# Designing a minibinder against a GCN5 N-acetyltransferase

Let's begin with a tryptophan. Its broad aromatic ring sits on a strand of our target, a GCN5 N-acetyltransferase from Pseudomonadota, at a site that also takes in loops and stretches of helix.

Here is the target: MELKFRETREADIEQLFAVRGRTRENPIPKERLAVMGITPKSTAAAMKAGAICSWVSVHEHQVVGFCSGDLSSGEVLVLAVLPEYEGRGVGRQLLSHVVQDLRTRGQHTRLWLAASPDPRIRAHGFYRTHGWNPTGEWDANGDEILVLGLPQPTAA

And here is our starting design, a 94-residue minibinder: MYLKIDGYQVEARTYKRNGEVVKARVRLVNIEDPDKAYVRRKRKGSDEPEVIHGKEKKEKALGLFRELLDVLIYSGDEEKIKELIRKIIKELEK

In silico complex, binder last:
């Protein structure tokens, strides 16, 4: 299986919405995202304006996963991978690209995200395994706020 | 809370610790011009909001952001929140 990772292009944007609606855990239909003001048009505009960063994973010309971050706030907005492509490092690699962008382009030293607190959900262990730590804070949807600091220096 | 008000997409979020709201964040983005975006955050007990994104010099708008974040933190009155958001947008579009 040959997976490619690259920055999201405008032509990919419709596929992002398809992927977001097809995840195993917490799928969100395009119509629900539109109520929240998240549409292909608003996404394209935000990318062009440099307000968000976004990366895709592609297999056989199809977007199979993506991750996006808010360059202004340091929030990871979404990490979505199709069920058929889970367990292959796709999520980790996508997240690492967005984290790097938030740290460099966004100049953030502390990144954050909201994730389900349910330990039975794969995302719960995923973020913790990759260095994200609970803050003890929760958003109004009942999601837990996790943070990622600067990489810890190793003894040199 | 996610709203579409007066040409802006608005995200108003609160964060809790031990069941109590301790922080609020608001994001306003002009739908037709996403470069017009404003992000503010305030912790319970602080004097002024943090400016995360979108500089603004108008004192009336700055005061309205403070009031909005305080209503989010201390009361959660949805009608007052919507009223303040409309006032903020009016000031931003002057």
């Amino acid at each position: 299986m040959e997976l490619k990772f690259r920055e999201t292009r405008e032509a990919d944007i419709e596929q992002l919405f398809a992927v977001r609606g097809r995840t195993r855990e917490n799928p969100i239909p395009k119509e629900r995202l539109a109520v929240m003001g998240i549409t292909p048009k608003s996404t394209a505009a935000a990318m062009k304006a440099g307000a968000i960063c976004s990366w895709v994973s592609v297999h056989e010309h199809q977007v199979v996963g993506f991750c996006s971050g808010d360059l202004s706030s340091g929030e990871v907005l979404v990490l979505a991978v199709l069920p058929e492509y889970e367990g292959r490092g796709v999520g980790r690699q996508l997240l690492s690209h967005v984290v790097q962008d938030l740290r460099t382009r966004g100049q953030h030293t502390r990144l954050w995200l909201a994730a389900s607190p349910d330990p039975r959900i794969r995302a719960h262990g995923f973020y913790r395994t990759h260095g994200w730590n609970p803050t003890g804070e929760w958003d109004a949807n009942g999601d837990e706020i996790l943070v990622l600091g600067l990489p810890q220096p190793t003894a040199a | 809370m996610y709203l579409k008000i007066d040409g802006y997409q608005v995200e108003a979020r609160t964060y809790k610790r031990n069941g109590e709201v301790v922080k609020a964040r608001v994001r306003l983005v002009n739908i037709e011009d996403p470069d017009k975006a404003y992000v503010r955050r305030k912790r319970k007990g602080s004097d002024e909001p943090e400016v995360i994104h979108g500089k603004e010099k108008k004192e009336k708008a700055l005061g309205l952001f403070r009031e909005l974040l305080d209503v989010l933190i201390y009361s959660g009155d949805e009608e007052k929140i919507k009223e303040l958001i409309r006032k903020i947008i009016k000031e931003l579009e002057k």

Structures and binding outcomes alike are predictions from a computer model, not measurements. Each variant is made from the best design so far and compared with it.

## Thr14Val + Pro34Trp

We change the binder with Thr14Val + Pro34Trp, and predicted binding declines. The second strand loses a hydroxyl, and a loop trades rigid proline for a bulky ring. Neither the start nor this variant can be placed reliably on the target, and we cannot blame either mutation alone. We keep the start.

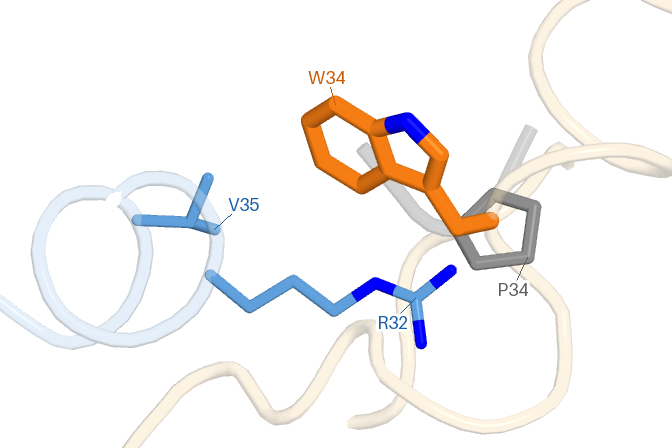
Binder mutation Pro34Trp, with the old binder laid onto the new pose, shows the old side chain in gray, the new one in orange, and target Arg32 and Val35 in blue. Throughout, dashed lines are the polar contacts of just the one model drawn; the text follows the consensus of the predictions, so the two can differ.

## Arg13Ala

Following Arg13Ala, predicted affinity decreases. A long, positive side chain on the second strand shrinks to a methyl group. Its charge or reach may matter, though we have no dependable pose to check. Arginine stays.

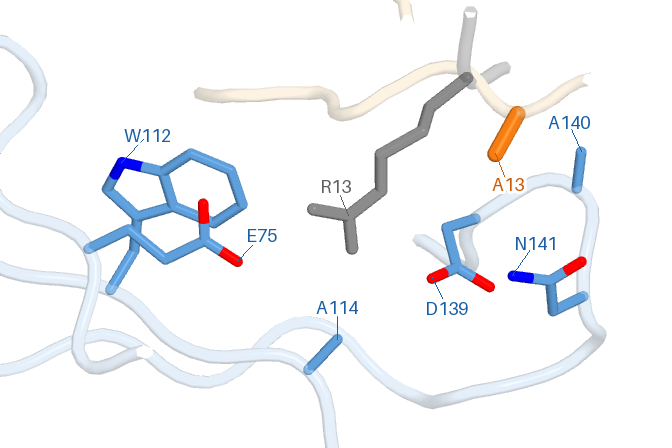
Arg13Ala is shown with target Glu75, Trp112, Ala114, Asp139, Ala140 and Asn141.

## His53Val

The computed outcome of His53Val is a loss of binding. On the fifth strand, a polar ring gives way to a branched hydrocarbon. Valine generally suits strands, but with both poses uncertain, contacts cannot tell us why it fares worse. We keep histidine.

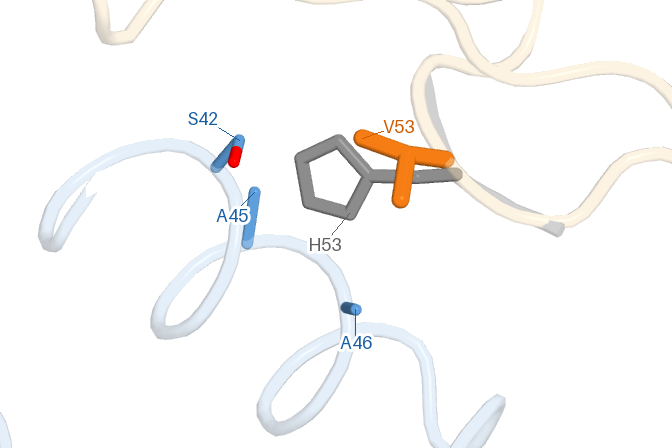
His53Val appears with target Ser42, Ala45 and Ala46, the old binder laid onto the new pose.

## Lys23Leu

For this binder, Lys23Leu is predicted to hinder binding. It replaces a positive charge on the third strand with a greasy side chain. Perhaps the charge is useful, although the docking remains unsettled. We set the variant aside.

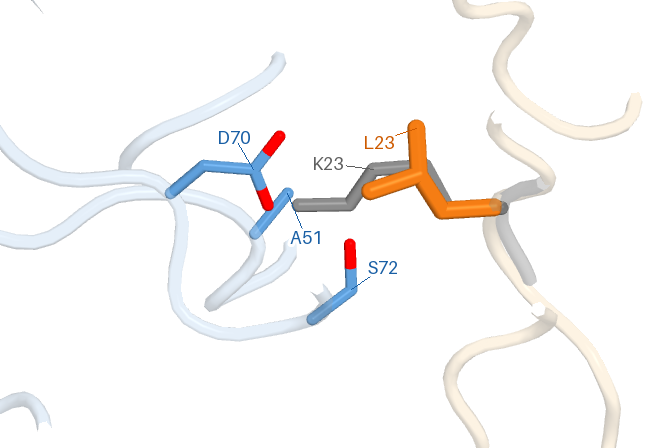
Lys23Leu appears with target Ala51, Asp70 and Ser72, the old binder superimposed on the new pose.

## Tyr2Gln

With Tyr2Gln, the modelled complex is likely looser. Glutamine can still hydrogen-bond from the first strand, but it lacks tyrosine's aromatic face. That may be the cost, though we have no trustworthy contacts to inspect. Tyrosine stays.

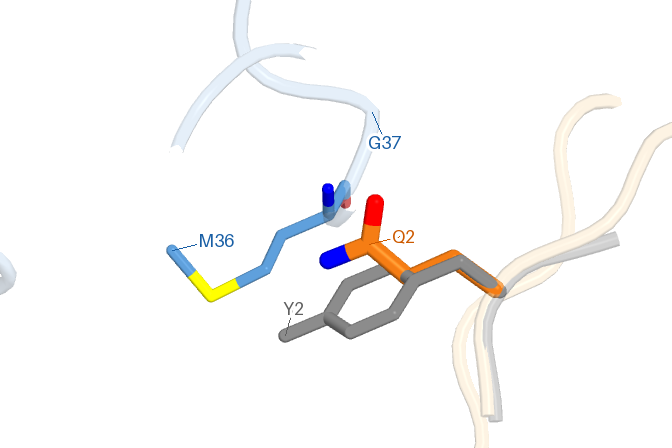
Tyr2Gln is drawn with target Met36 and Gly37, the old binder laid onto the new pose.

## Tyr2Ala

The prediction marks Tyr2Ala as affinity-reducing. The pose is again uncertain, but both a polar replacement and a small one fall short, which suggests that the ring contributes. The start remains the best design so far.

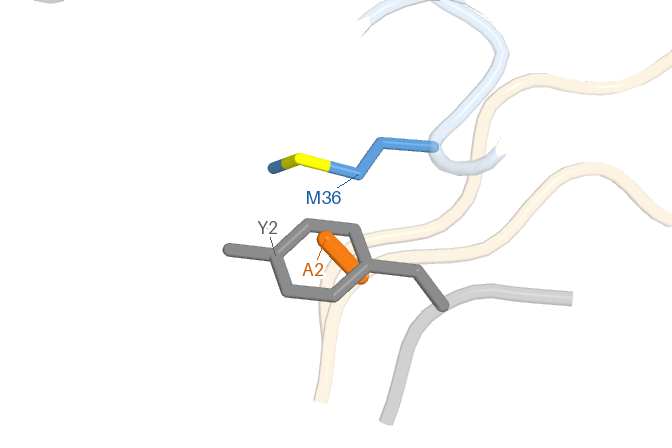
Tyr2Ala is shown with target Met36.

## Ile52Val

We make the mutation Ile52Val, and predicted binding is about the same. This fifth-strand side chain loses a carbon while staying branched and hydrophobic, which may be why it is tolerated. Neither design has a settled pose, and we retain isoleucine.

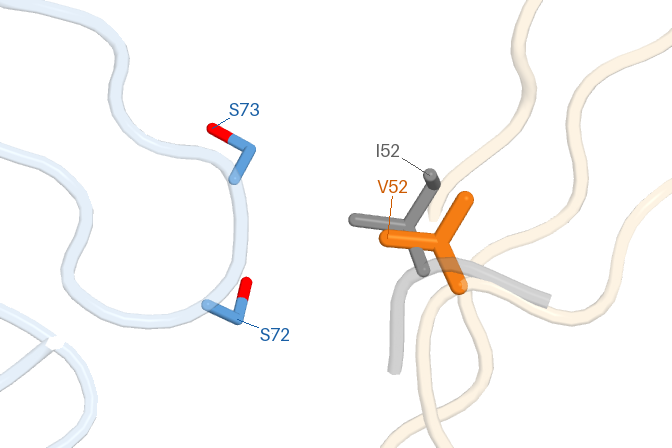
Ile52Val is shown with target Ser72 and Ser73.

## Lys16Arg

Following Lys16Arg, predicted affinity increases. We now have a credible pose, in which binder Arg16, on the second strand, makes a backbone-to-backbone hydrogen bond with target Trp138. Notice that lysine has the same backbone atoms, so this bond alone does not explain the preference for arginine. We carry the mutation forward.

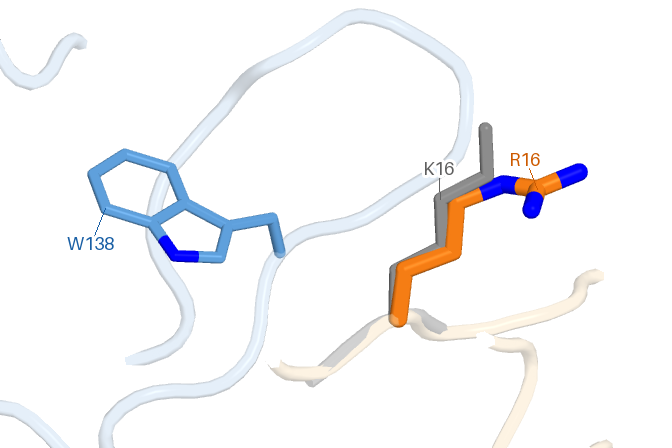
Lys16Arg is drawn with target Trp138.

## Arg27Asn + Asp35Tyr

The outcome of Arg27Asn + Asp35Tyr is a large loss of predicted binding. Beforehand, binder Arg27 on the third strand forms a salt bridge with target Asp70, while binder Asp35 in a loop just grazes target Ala49. Afterward, the binder has no clear placement. Losing the charge pair is a plausible cause, but the bulky tyrosine could contribute too. We keep neither.

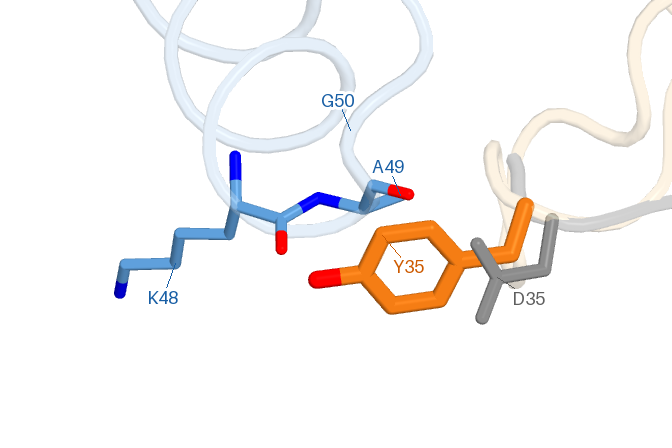
Asp35Tyr appears with target Lys48, Ala49 and Gly50, the variant laid onto the earlier design's pose.

## Arg17Lys

In the model, Arg17Lys hinders binding. From the second strand, binder Arg17 hydrogen-bonds to the backbone of target Thr135, rests against Gly136 and Glu137, and forms a salt bridge with that glutamate. Lysine keeps only the packing. Its shorter reach may explain the missing polar contacts, which seem to matter in this particular design. Arginine stays.

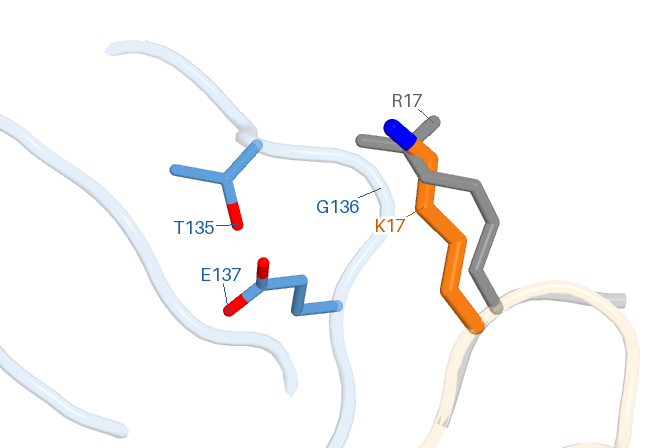
Arg17Lys is shown with target Thr135, Gly136 and Glu137.

## Arg25Tyr

With Arg25Tyr, the complex is predicted to be far looser. Binder Arg25, on the third strand, forms salt bridges with target Asp70 and Glu75, hydrogen-bonds to Ser73, and lies against Trp112, our opening tryptophan. With tyrosine, the pose becomes uncertain. We can infer that this design leans on that charged network, which a neutral ring cannot supply. We drop the variant.

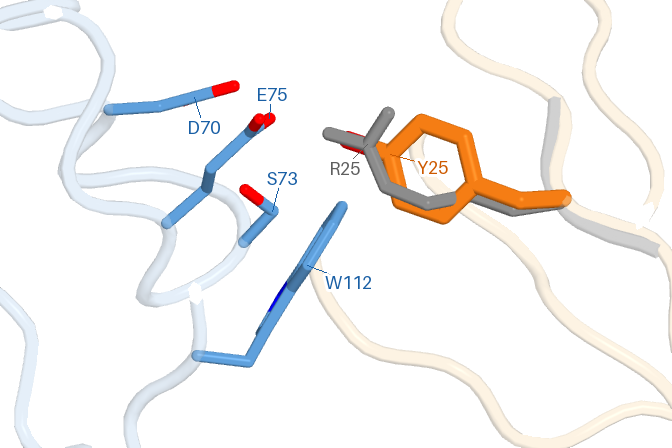
Arg25Tyr appears with target Asp70, Ser73, Glu75 and Trp112, the variant superimposed on the earlier design's pose.

## Tyr15Phe + Arg27Lys

The prediction marks Tyr15Phe + Arg27Lys as strongly affinity-enhancing. On the second strand, binder Tyr15 nestles against target Trp112, Trp138, Asp139 and Ile145, and phenylalanine keeps all of these except Trp138. At binder position 27, lysine preserves the salt bridge to target Asp70.

Shedding a hydroxyl may suit that largely hydrophobic patch, or lysine may fit better beside the aspartate. The contacts do not explain so large a change, and we cannot divide the credit. Both mutations join Lys16Arg in the best design so far.

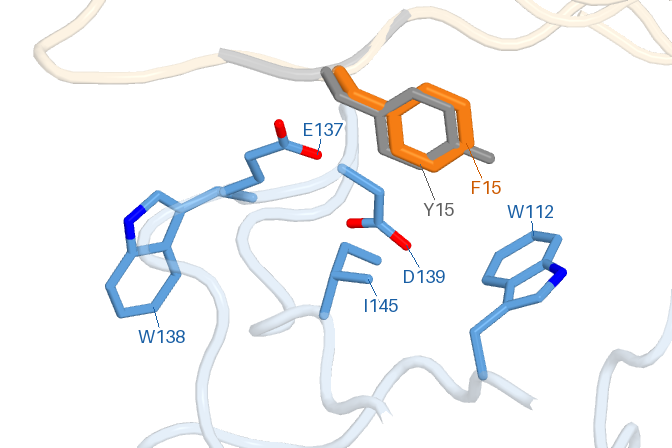
Tyr15Phe is drawn with target Trp112, Glu137, Trp138, Asp139 and Ile145.

## Arg17Lys on the updated design

We make Arg17Lys in this new setting, and predicted binding is essentially unchanged. Lysine again gives up the hydrogen bond to target Thr135 and the salt bridge to Glu137, while staying against Gly136. Perhaps the rest of the interface now makes those bonds dispensable, but the local contacts do not settle it. We stay with arginine.

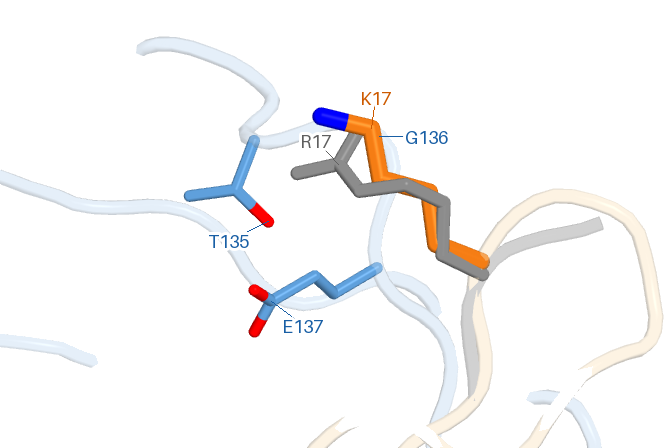
Arg17Lys appears beside target Thr135, Gly136 and Glu137.

## Asp35Ser

Following Asp35Ser, computed affinity increases. Serine, like aspartate, only brushes target Ala49, but its loop neighbour, binder Pro34, gains contact with target Ala46. A small, uncharged residue may let the loop settle against the target's helix. We carry this mutation forward.

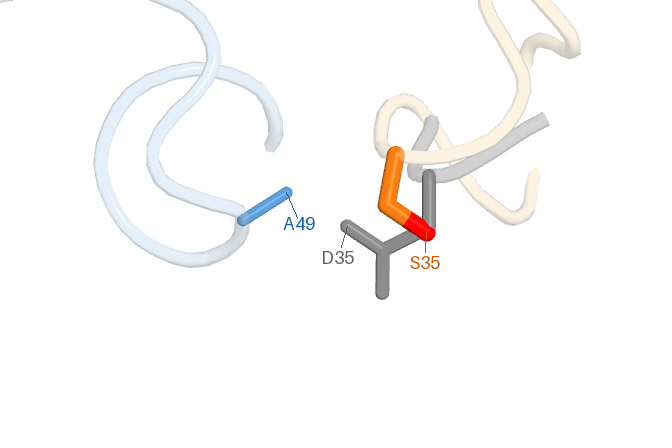
Asp35Ser is shown with target Ala49.

## Arg25Tyr on the updated design

The predicted outcome of Arg25Tyr here is a gain in binding. Look at what is being replaced: binder Arg25 now only leans on target Trp112, without its earlier salt bridges or hydrogen bond. Tyrosine keeps that contact and adds packing against target Ser73.

With no charged network left to lose at this position, an aromatic ring plausibly makes the better partner for tryptophan. Tyr15Phe, Arg27Lys and Asp35Ser have all arrived since the earlier attempt, so we cannot say which changes the verdict. We keep the tyrosine.

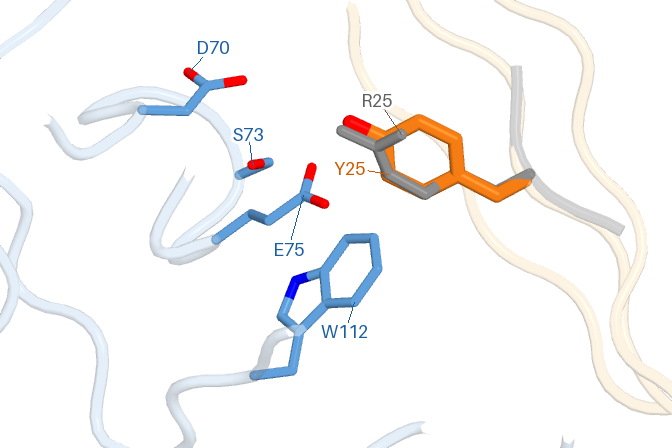
Arg25Tyr is drawn with target Asp70, Ser73, Glu75 and Trp112.

## What this target wants from a binder

The best design overall carries Tyr15Phe + Lys16Arg + Arg25Tyr + Arg27Lys + Asp35Ser. Its predicted binding is far better than the start's, and its interface is modelled with confidence.

Here is its sequence: MYLKIDGYQVEARTFRRNGEVVKAYVKLVNIEDPSKAYVRRKRKGSDEPEVIHGKEKKEKALGLFRELLDVLIYSGDEEKIKELIRKIIKELEK

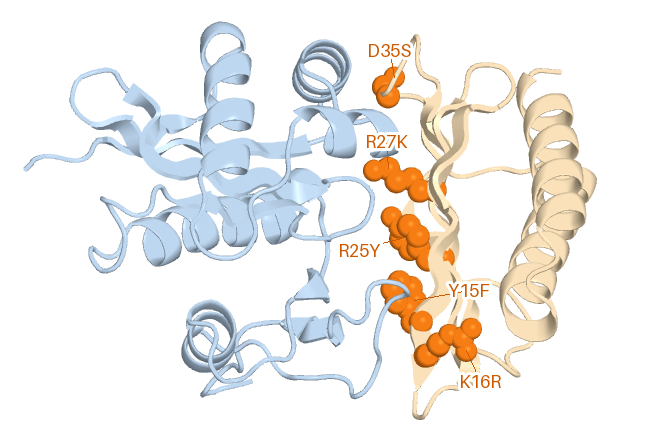
The whole final complex shows the target in pale blue and the binder in pale orange, with side chains that differ from the start as orange spheres.

So what do the predictions favor? Around target Trp112, they favor aromatic packing, from binder Phe15 and Tyr25. Around the nearby acids, they favor positive charge: binder Lys27 pairs with target Asp70, binder Arg13 with target Glu75, and binder Arg17, Lys23 and Arg43 with target Glu137. They also prefer arginine at binder position 16, whose backbone bonds to target Trp138.

Toward the target's helices, they favor a small, neutral residue at binder position 35, beside Pro34, which ends up against target Ala45 and Ala49. They also favor keeping the rings of binder Tyr2, on target Met36, and binder His53, on target Ser72. Binder Ile52 meets target Ser73, and valine is tolerated there in the starting design.

The predictions argue against removing the charge at binder positions 13 and 23, and possibly 27, or the rings at 2 and 53, although most of that evidence comes from designs with uncertain poses. Above all, they argue against judging a mutation apart from its surroundings: tyrosine is favored at position 25 only in the design where the arginine it replaces no longer holds salt bridges.